# Side-chain substitutions in a minibinder against an XkdX family protein

The target is an XkdX family protein from Paenibacillaceae.

Target sequence: MAIINSLKIAYATAIYRHGTKTFPEIFANYVEPVKEYAAVEYDNITLDRALASGWITQEEYDATVALKEAAAIGGDGSS

Starting binder: QSPADLAAELARSGKPPSADAIVAALMSFPGLEDAFNPNAPGVVRNGPSGTRAARRRELRRNIRELRRLARQASRGSSARRRLERFIRRLERRL

This is the structural model for those sequences.
């Protein structure tokens, strides 16, 4: 179905902030939206900690950072 | 069947998760309230660039979404009742 924003936020919290879920454990159609959410909404310290804690893989981390950099470039004109 | 097993099955079938599957997944989270914590560290919108009004508007939008989801879930299910109680807890934070 359409992405439920609240579930996206809950998944991102569990994966990047708590380490209580991993990407293979969530609905597949939420994987990319969750990375996009984390890229915009979490600071670099949070992303680095998730990788260092083993909660996300290097590939997942690299994808999230790439999305974060893309969002920063596309958003340079916003306040 | 667990939400993770359902997600794997849906990926193989190409079907999106149902409202009942989404509610079950949502109610399976330990510490779900922290997902909506306006003071969570490391969340950019909670820092100096964010405002209380913006965070309150976002919480209100999330509550409206959860109410719509609850109405789509099976009437009388335990997961729907748990979601409805959770929504009331969020509403007290507005």
């Amino acid at each position: 179905m359409a992405i439920i924003n609240s579930l996206k936020i809950a998944y991102a919290t569990a994966i990047y902030r708590h380490g209580t879920k991993t990407f293979p454990e969530i609905f597949a159609n939420y994987v990319e939206p969750v990375k996009e959410y984390a890229a915009v909404e979490y600071d670099n310290i949070t992303l680095d900690r998730a990788l260092a804690s083993g909660w996300i893989t290097q590939e997942e981390y690299d994808a999230t950072v790439a999305l974060k950099e893309a969002a920063a470039i596309g958003g340079d004109g916003s306040s | 069947q667990s939400p993770a097993d359902l997600a794997a099955e849906l990926a193989r079938s190409g079907k999106p998760p149902s409202a009942d599957a989404i509610v079950a997944a949502l109610m399976s989270f330990p510490g779900l309230e922290d997902a909506f914590n306006p003071n969570a560290p490391g969340v950019v919108r909670n820092g100096p660039s964010g405002t209380r009004a913006a965070r309150r508007r976002e919480l209100r939008r999330n509550i409206r979404e959860l109410r719509r989801l609850a109405r789509q879930a099976s009437r009388g299910s335990s997961a729907r009742r748990r979601l409805e109680r959770f929504i009331r807890r969020l509403e007290r934070r507005l």

All structures and effects described here come from computation, not experiment.

## 1. P17->Q

Here P17->Q raises predicted binding. The binder's loop proline lies against target F27. Glutamine keeps that contact, hydrogen-bonds to target N29 and forms a backbone hydrogen bond with target M1. Its flexible amide side chain and a backbone NH, both absent from proline, probably explain the gain. This variant becomes the baseline.

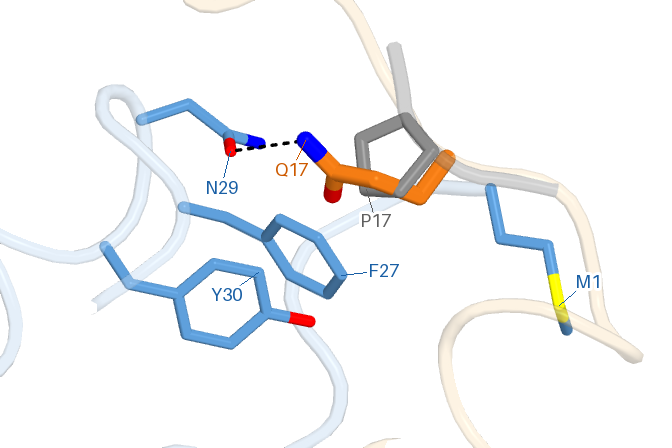
P17->Q beside target M1, F27, N29 and Y30, with the old side chain gray, the new one orange and target residues blue. Only one of the repeated predictions is pictured each time, with dashes for its possible hydrogen bonds; some don't hold up in repeat predictions, and the text doesn't count them.

## 2. V44->A

Variant V44->A is predicted to preserve affinity. The loop valine rests against target E41, Y42 and D43. Alanine gives up this packing but retains the backbone hydrogen bond to E41, suggesting that the valine side chain adds little. The baseline is unchanged.

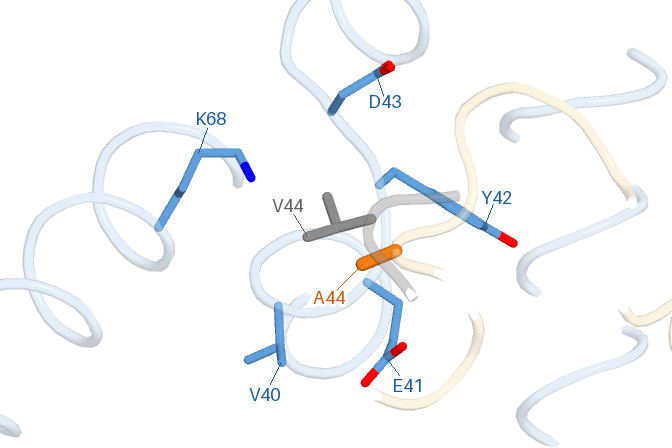
V44->A beside target E41, Y42 and D43.

## 3. K15->R, A25->N and A35->E

K15->R, A25->N and A35->E, applied together, yield a looser binder in the model. In helix 2, N25 trades contact with target L7 for a hydrogen bond to target Y11. In helix 3, E35 leaves target I9, hydrogen-bonds to T13 and forms a salt bridge with R17. Binder R15 finds no lasting partner, and Q17 loses its backbone bond. The new polar bonds may not repay the lost contacts, and the baseline stands.

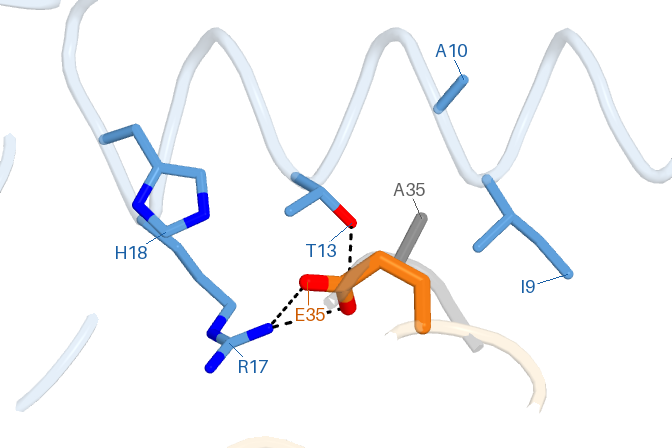
A35->E beside target I9, T13 and R17.

## 4. Q17->I and F29->Q

Set against the baseline, the variant with Q17->I and F29->Q is expected to bind more weakly. I17 still meets target F27 but loses both hydrogen bonds. The binder's loop residue F29 spans target L7, A10, Y11, A14 and K21, a largely nonpolar patch, whereas glutamine reaches only Y11 and K21. Either loss could be responsible, and neither substitution is kept.

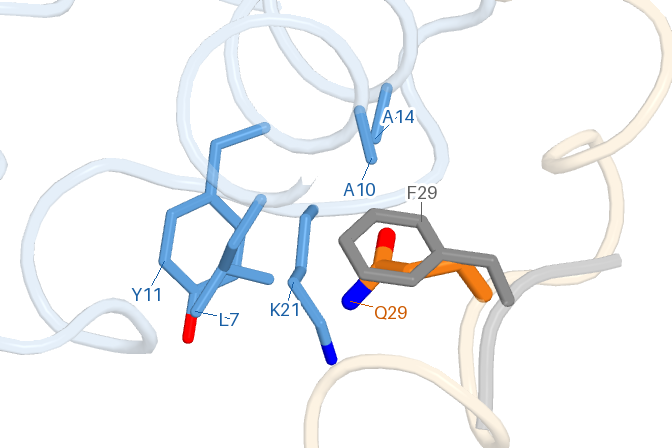
F29->Q beside target L7, A10, Y11, A14 and K21.

## 5. K15->W, L26->N and L66->F

In this step, K15->W, L26->N and L66->F render the modelled binder much less sticky toward the target. N26 adds a hydrogen bond to target S6 but places a polar group against target L7. In helix 4, F66 meets S6 as leucine did, while W15 makes no persistent contact. Binder Q17 loses its contacts with target M1, F27 and N29, which may account for much of the drop. All three substitutions are discarded.

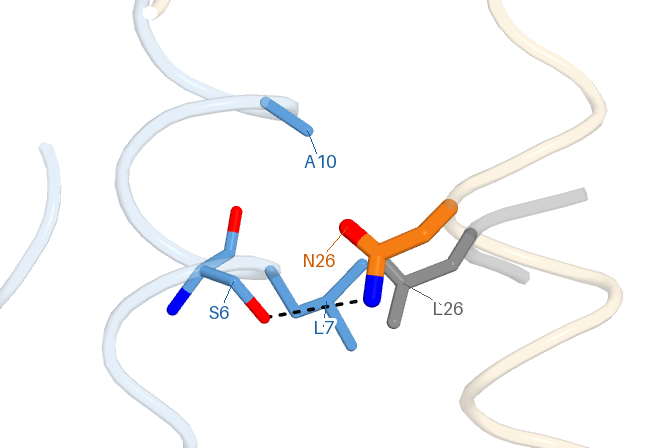
L26->N beside target S6, L7 and A10.

## 6. L69->F

Here L69->F sharply lowers predicted binding. This helix 4 leucine touches target M1, while phenylalanine meets target I4 instead. Binder Q17 also loses its backbone bond to M1, and binder I22 its contact with target L7. The larger, rigid ring seems to unsettle the fit around the target's N-terminus, so leucine stays.

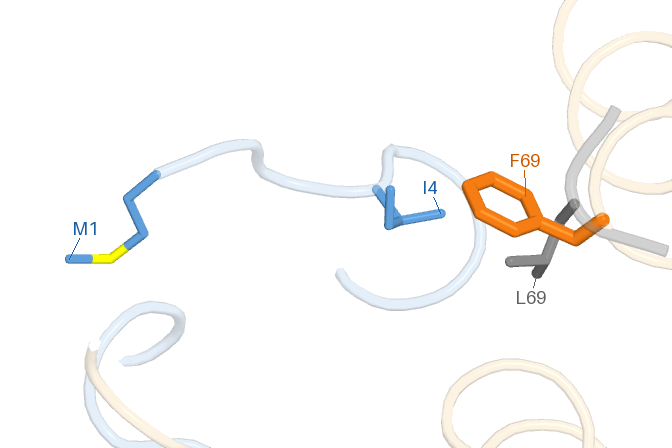
L69->F beside target M1 and I4.

## 7. P41->D and E65->R

The variant with P41->D and E65->R is predicted to have far lower affinity. In helix 4, E65 hydrogen-bonds to target S6 and to the backbone of N5 and S6. Such an arrangement near the start of a helix suits a carboxylate. Arginine, a hydrogen-bond donor, retains only packing against N5. The backbone of loop residue D41 gains a bond to target R17, apparently too little to compensate, and the pair is dropped.

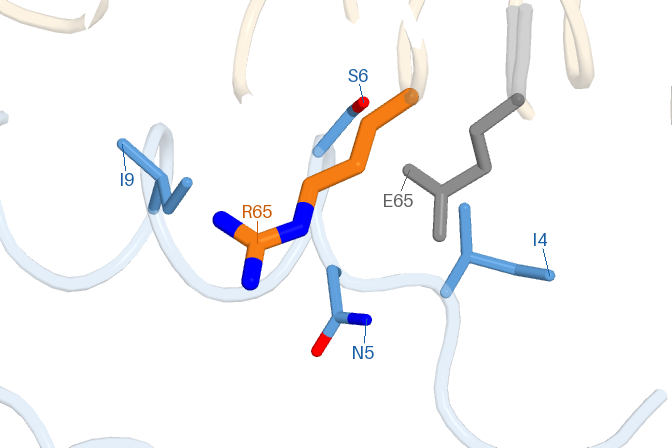
E65->R beside target I4, N5 and S6.

## 8. Q17->S

Q17->S, applied to the baseline, yields a much looser predicted binder. Serine maintains none of glutamine's contacts with target M1, F27 and N29, and binder L69 also parts from M1. Although polar, serine is probably too short to bridge this site. Glutamine is retained.

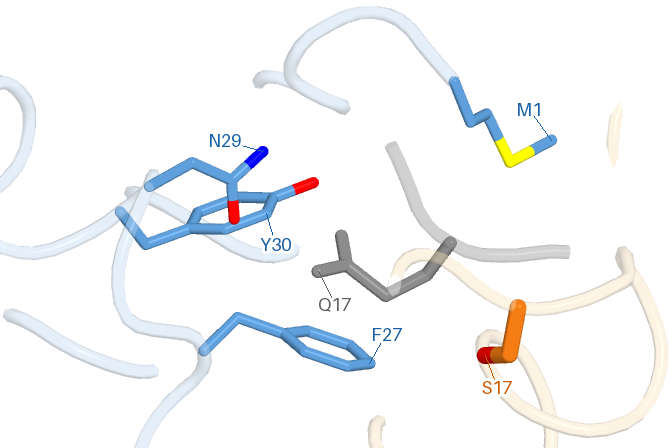
Q17->S beside target M1, F27 and N29.

## 9. Q17->D

Compared with the baseline, the Q17->D variant is computed to bind more weakly. Aspartate only grazes target M1 and N29, losing both hydrogen bonds and the contact with target F27. Together with serine, this suggests that the site needs glutamine's reach as well as its polarity. The baseline holds.

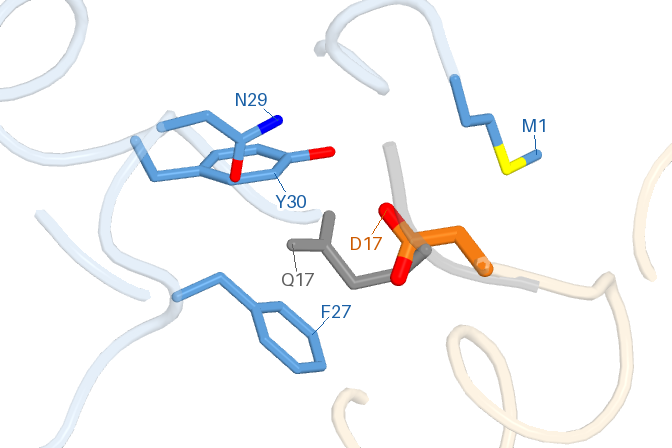
Q17->D beside target M1, F27 and N29.

## 10. A21->M, L26->W and F29->L

Together, A21->M, L26->W and F29->L make the binder far less sticky in the prediction. In helix 2, M21 reaches target F27, and W26 extends beyond target L7 to A10 and S6, hydrogen-bonding to the latter. L29 loses the ring's contacts with target L7 and A14. Crowding by tryptophan is possible, but the contacts do not explain so large a drop. None is kept.

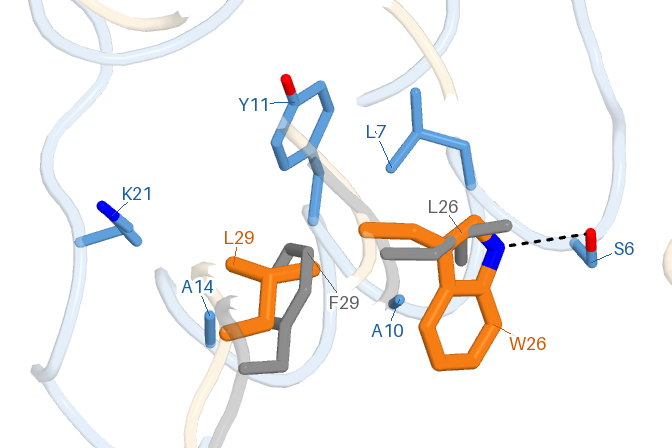
F29->L and L26->W beside target S6, L7, A10, Y11 and A14.

## 11. A19->L and E65->L

Here A19->L and E65->L greatly lower predicted binding. In helix 2, L19 gains packing against target M1 and I4, but L65 cannot make glutamate's hydrogen bonds to target N5 and S6. The binder shifts on the target, and its Q17 loses its contacts. As in step 7, removing the carboxylate is a plausible cause, though it is not tested alone. The baseline stands.

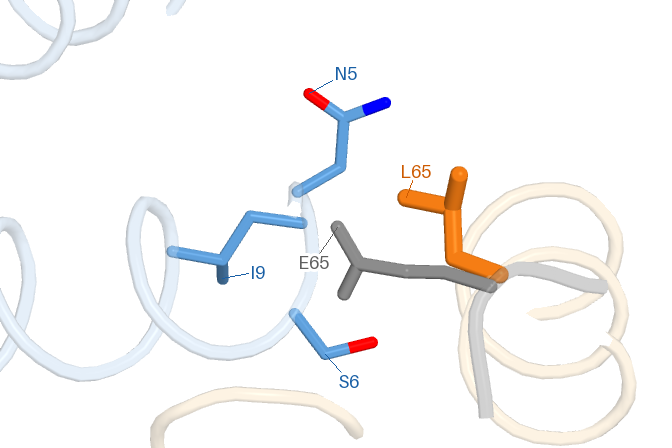
E65->L beside target N5, S6 and I9, with the old binder laid onto the new pose.

## 12. G42->R and E58->F

The variant with G42->R and E58->F is predicted to lose much of its affinity. In the baseline, loop residue G42 forms a backbone hydrogen bond with target D43, and E58 in helix 4 only brushes target I9. The variant cannot be placed reliably, so its contacts are unknown. The loop may need glycine's flexibility, or the new bulk may not fit. Both substitutions are set aside.

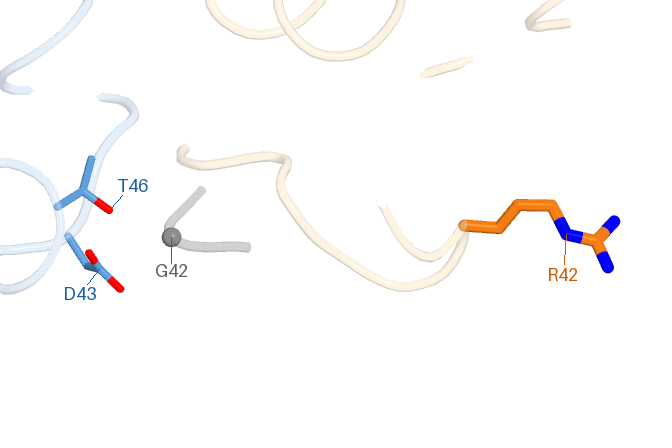
G42->R beside target D43 and T46, with the variant laid onto the earlier design's pose.

## 13. F29->M and V44->A

F29->M and V44->A, applied together, yield a tighter predicted binder. M29 holds target A10, Y11 and K21, fewer residues than phenylalanine does. A44 keeps its backbone bond to target E41, and the backbone of binder G42 gains one to target T46. Since V44->A alone is neutral in step 2, methionine is the likelier contributor. Its flexible chain may fit the patch better, although leucine meets the same residues in step 10. Both substitutions enter the baseline.

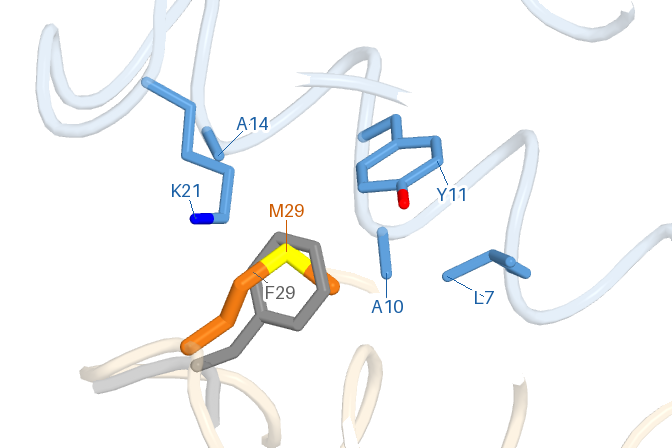
F29->M beside target A10, Y11 and K21.

## 14. N46->A

The N46->A variant and the baseline are expected to bind about equally. Neither side chain at this loop position engages the target consistently, and binder A44 merely picks up contact with target Y42. The amide appears dispensable, but the baseline stays as it is.

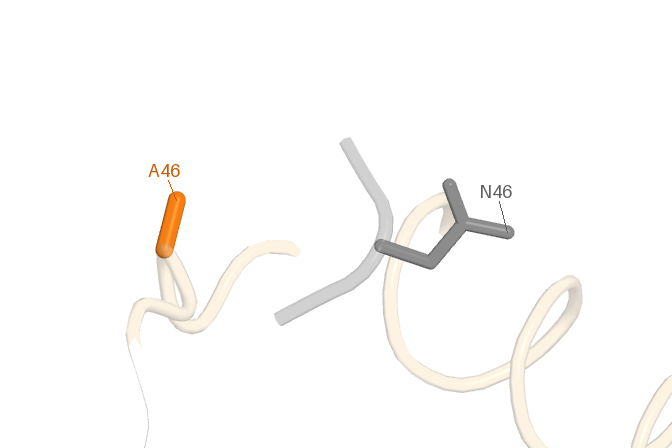
N46->A, with the old binder laid onto the new pose and no target residue close enough to be drawn.

## 15. M29->Y, A40->N and E65->W

In this step, M29->Y, A40->N and E65->W leave the modelled binder much less sticky. No dependable binding arrangement emerges. Tyrosine brings a rigid, hydroxyl-bearing ring to the position facing target A10 and Y11, and tryptophan removes the carboxylate that serves target N5 and S6. Loop position 40 has only marginal contact with target R17 in the baseline. The effects cannot be separated, and none is carried forward.

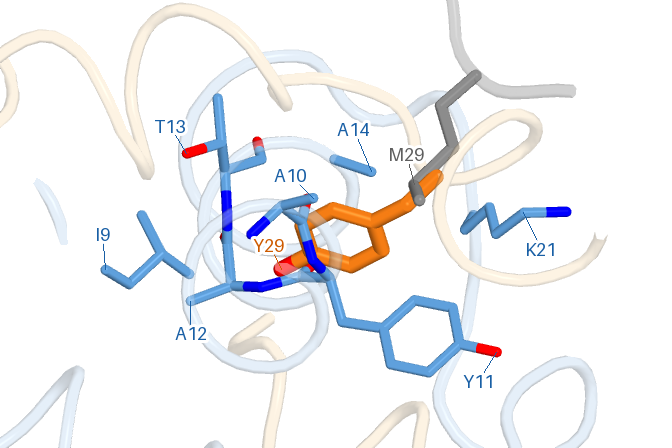
M29->Y beside target A10, Y11 and K21, with the variant laid onto the earlier design's pose.

## 16. S28->L, P30->E and E65->R

Here S28->L, P30->E and E65->R strongly lower predicted binding. In the baseline, S28 in helix 2 skims target K21, and loop residue P30 rests against target T20. The variant's placement is too uncertain to read contacts from. Losing proline may loosen the loop, and losing E65 again accompanies a large drop. The baseline is retained.

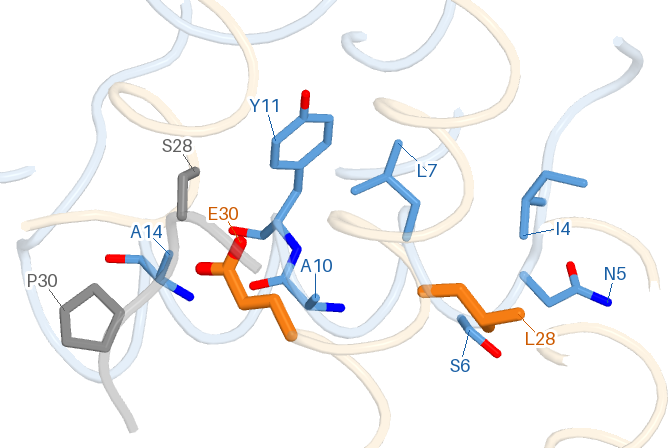
P30->E and S28->L with target L7, A10, Y11 and A14, the variant laid onto the earlier design's pose.

## 17. I22->V, N46->A and G47->L

The variant with I22->V, N46->A and G47->L is predicted to enhance affinity. In helix 2, the smaller V22 preserves contact with target M1, I4 and L7. Two previously unengaged loop positions now reach the target: A46 meets Y42, D43 and T46, and L47 lies against Y42. Binder F36 gains target I9 and A10.

This added packing may outweigh the loss of binder D34's salt bridge to target R17 and of the backbone bonds from binder G42 and A44. N46->A alone is neutral, so the gain presumably needs at least one of the other substitutions. All three join the baseline.

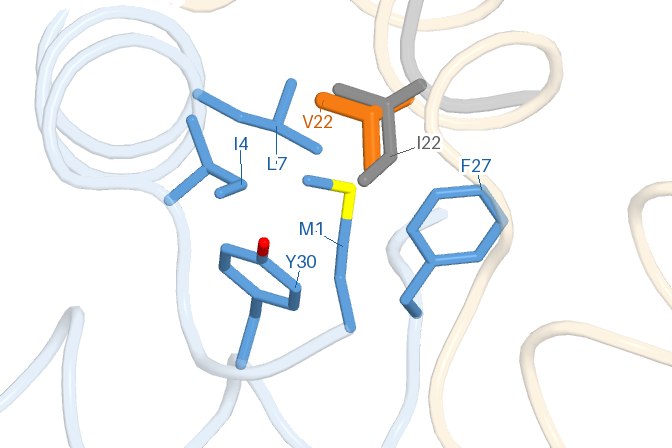
I22->V beside target M1, I4 and L7.

## 18. G14->H and A19->I

G14->H and A19->I, applied to this binder, yield predicted binding equivalent to the baseline. I19 meets target M1 as alanine does. Loop residue H14 forms a backbone hydrogen bond with target A28, while binder K15 and P16 gain contacts among target F27, N29 and Y30. Binder Q17 loses its own, so one set of contacts seems to replace another. The pair is not adopted.

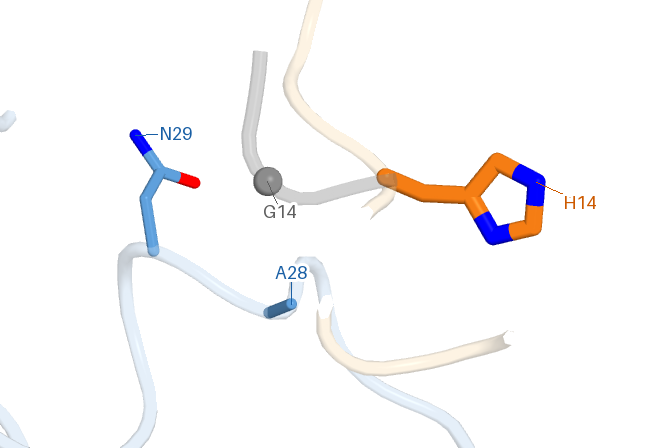
G14->H beside target A28 and N29.

## 19. Q17->F and V22->L

Relative to the baseline, the variant with Q17->F and V22->L is computed to bind far more weakly. F17 keeps contact with target F27 but forms neither of glutamine's hydrogen bonds. L22 meets only target I4, losing M1 and L7, and the binder shifts. Both the missing amide and leucine's different branching could contribute. Neither substitution is kept.

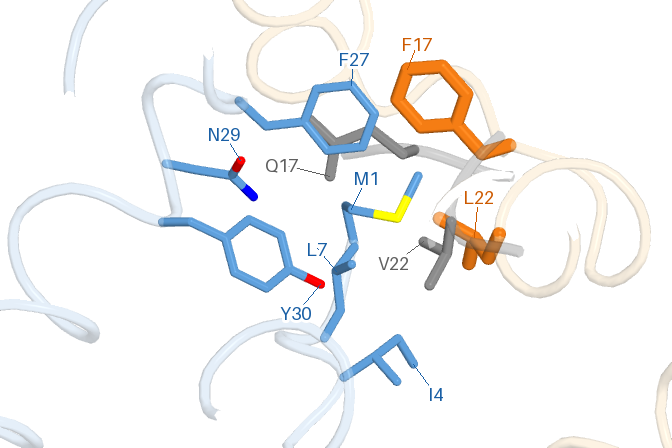
V22->L and Q17->F beside target M1, I4, L7, F27 and N29.

## The final design and what the target favors

The best design comes from step 17 and carries P17->Q, I22->V, F29->M, V44->A, N46->A and G47->L. Its interface is modelled with confidence, and it is predicted to bind far better than the starting binder.

Final binder: QSPADLAAELARSGKPQSADAVVAALMSMPGLEDAFNPNAPGVARALPSGTRAARRRELRRNIRELRRLARQASRGSSARRRLERFIRRLERRL

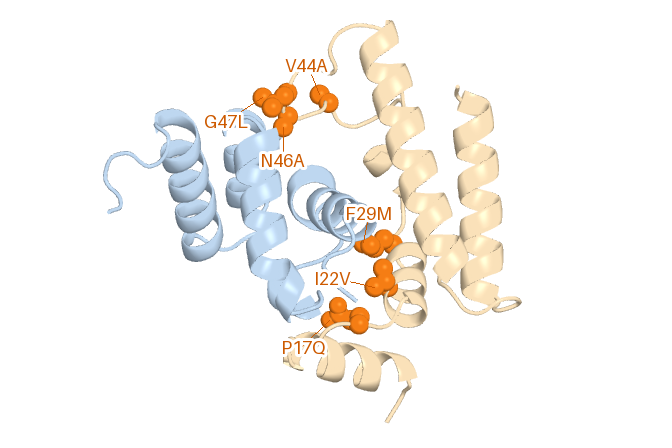
The final complex, with the target pale blue, the binder pale orange and the side chains that differ from the start as orange spheres.

The predictions favor a nonpolar core of moderate bulk. Binder V22 and L26, with small residues at 19 and 25, cover target M1, I4, L7 and F27, while leucine at 69 meets I4. Flexible methionine at 29 suits target A10, Y11, A14 and K21, and binder F36 lies over target S6, I9 and A10. In the binder's loop, A46 and L47 offer nonpolar surface to target Y42, and alanine suffices at 44.

Around this core, the predictions favor well-placed polar groups. Glutamine at binder position 17, bridging target M1, F27 and N29, has the clearest support. Glutamate at 65 hydrogen-bonds to target N5, and every variant replacing it fares far worse, though always with other substitutions present. Binder D34 hydrogen-bonds to target R17 and H18, but its importance is untested.

The predictions disfavor short polar side chains at binder position 17 and phenylalanine at 69. With less certainty, they also argue against purely nonpolar residues at 17, polar or bulky replacements at 25 and 26, and a large residue in place of G42. Extra contacts are no guide on their own when they come at the cost of the fit around the target's N-terminus.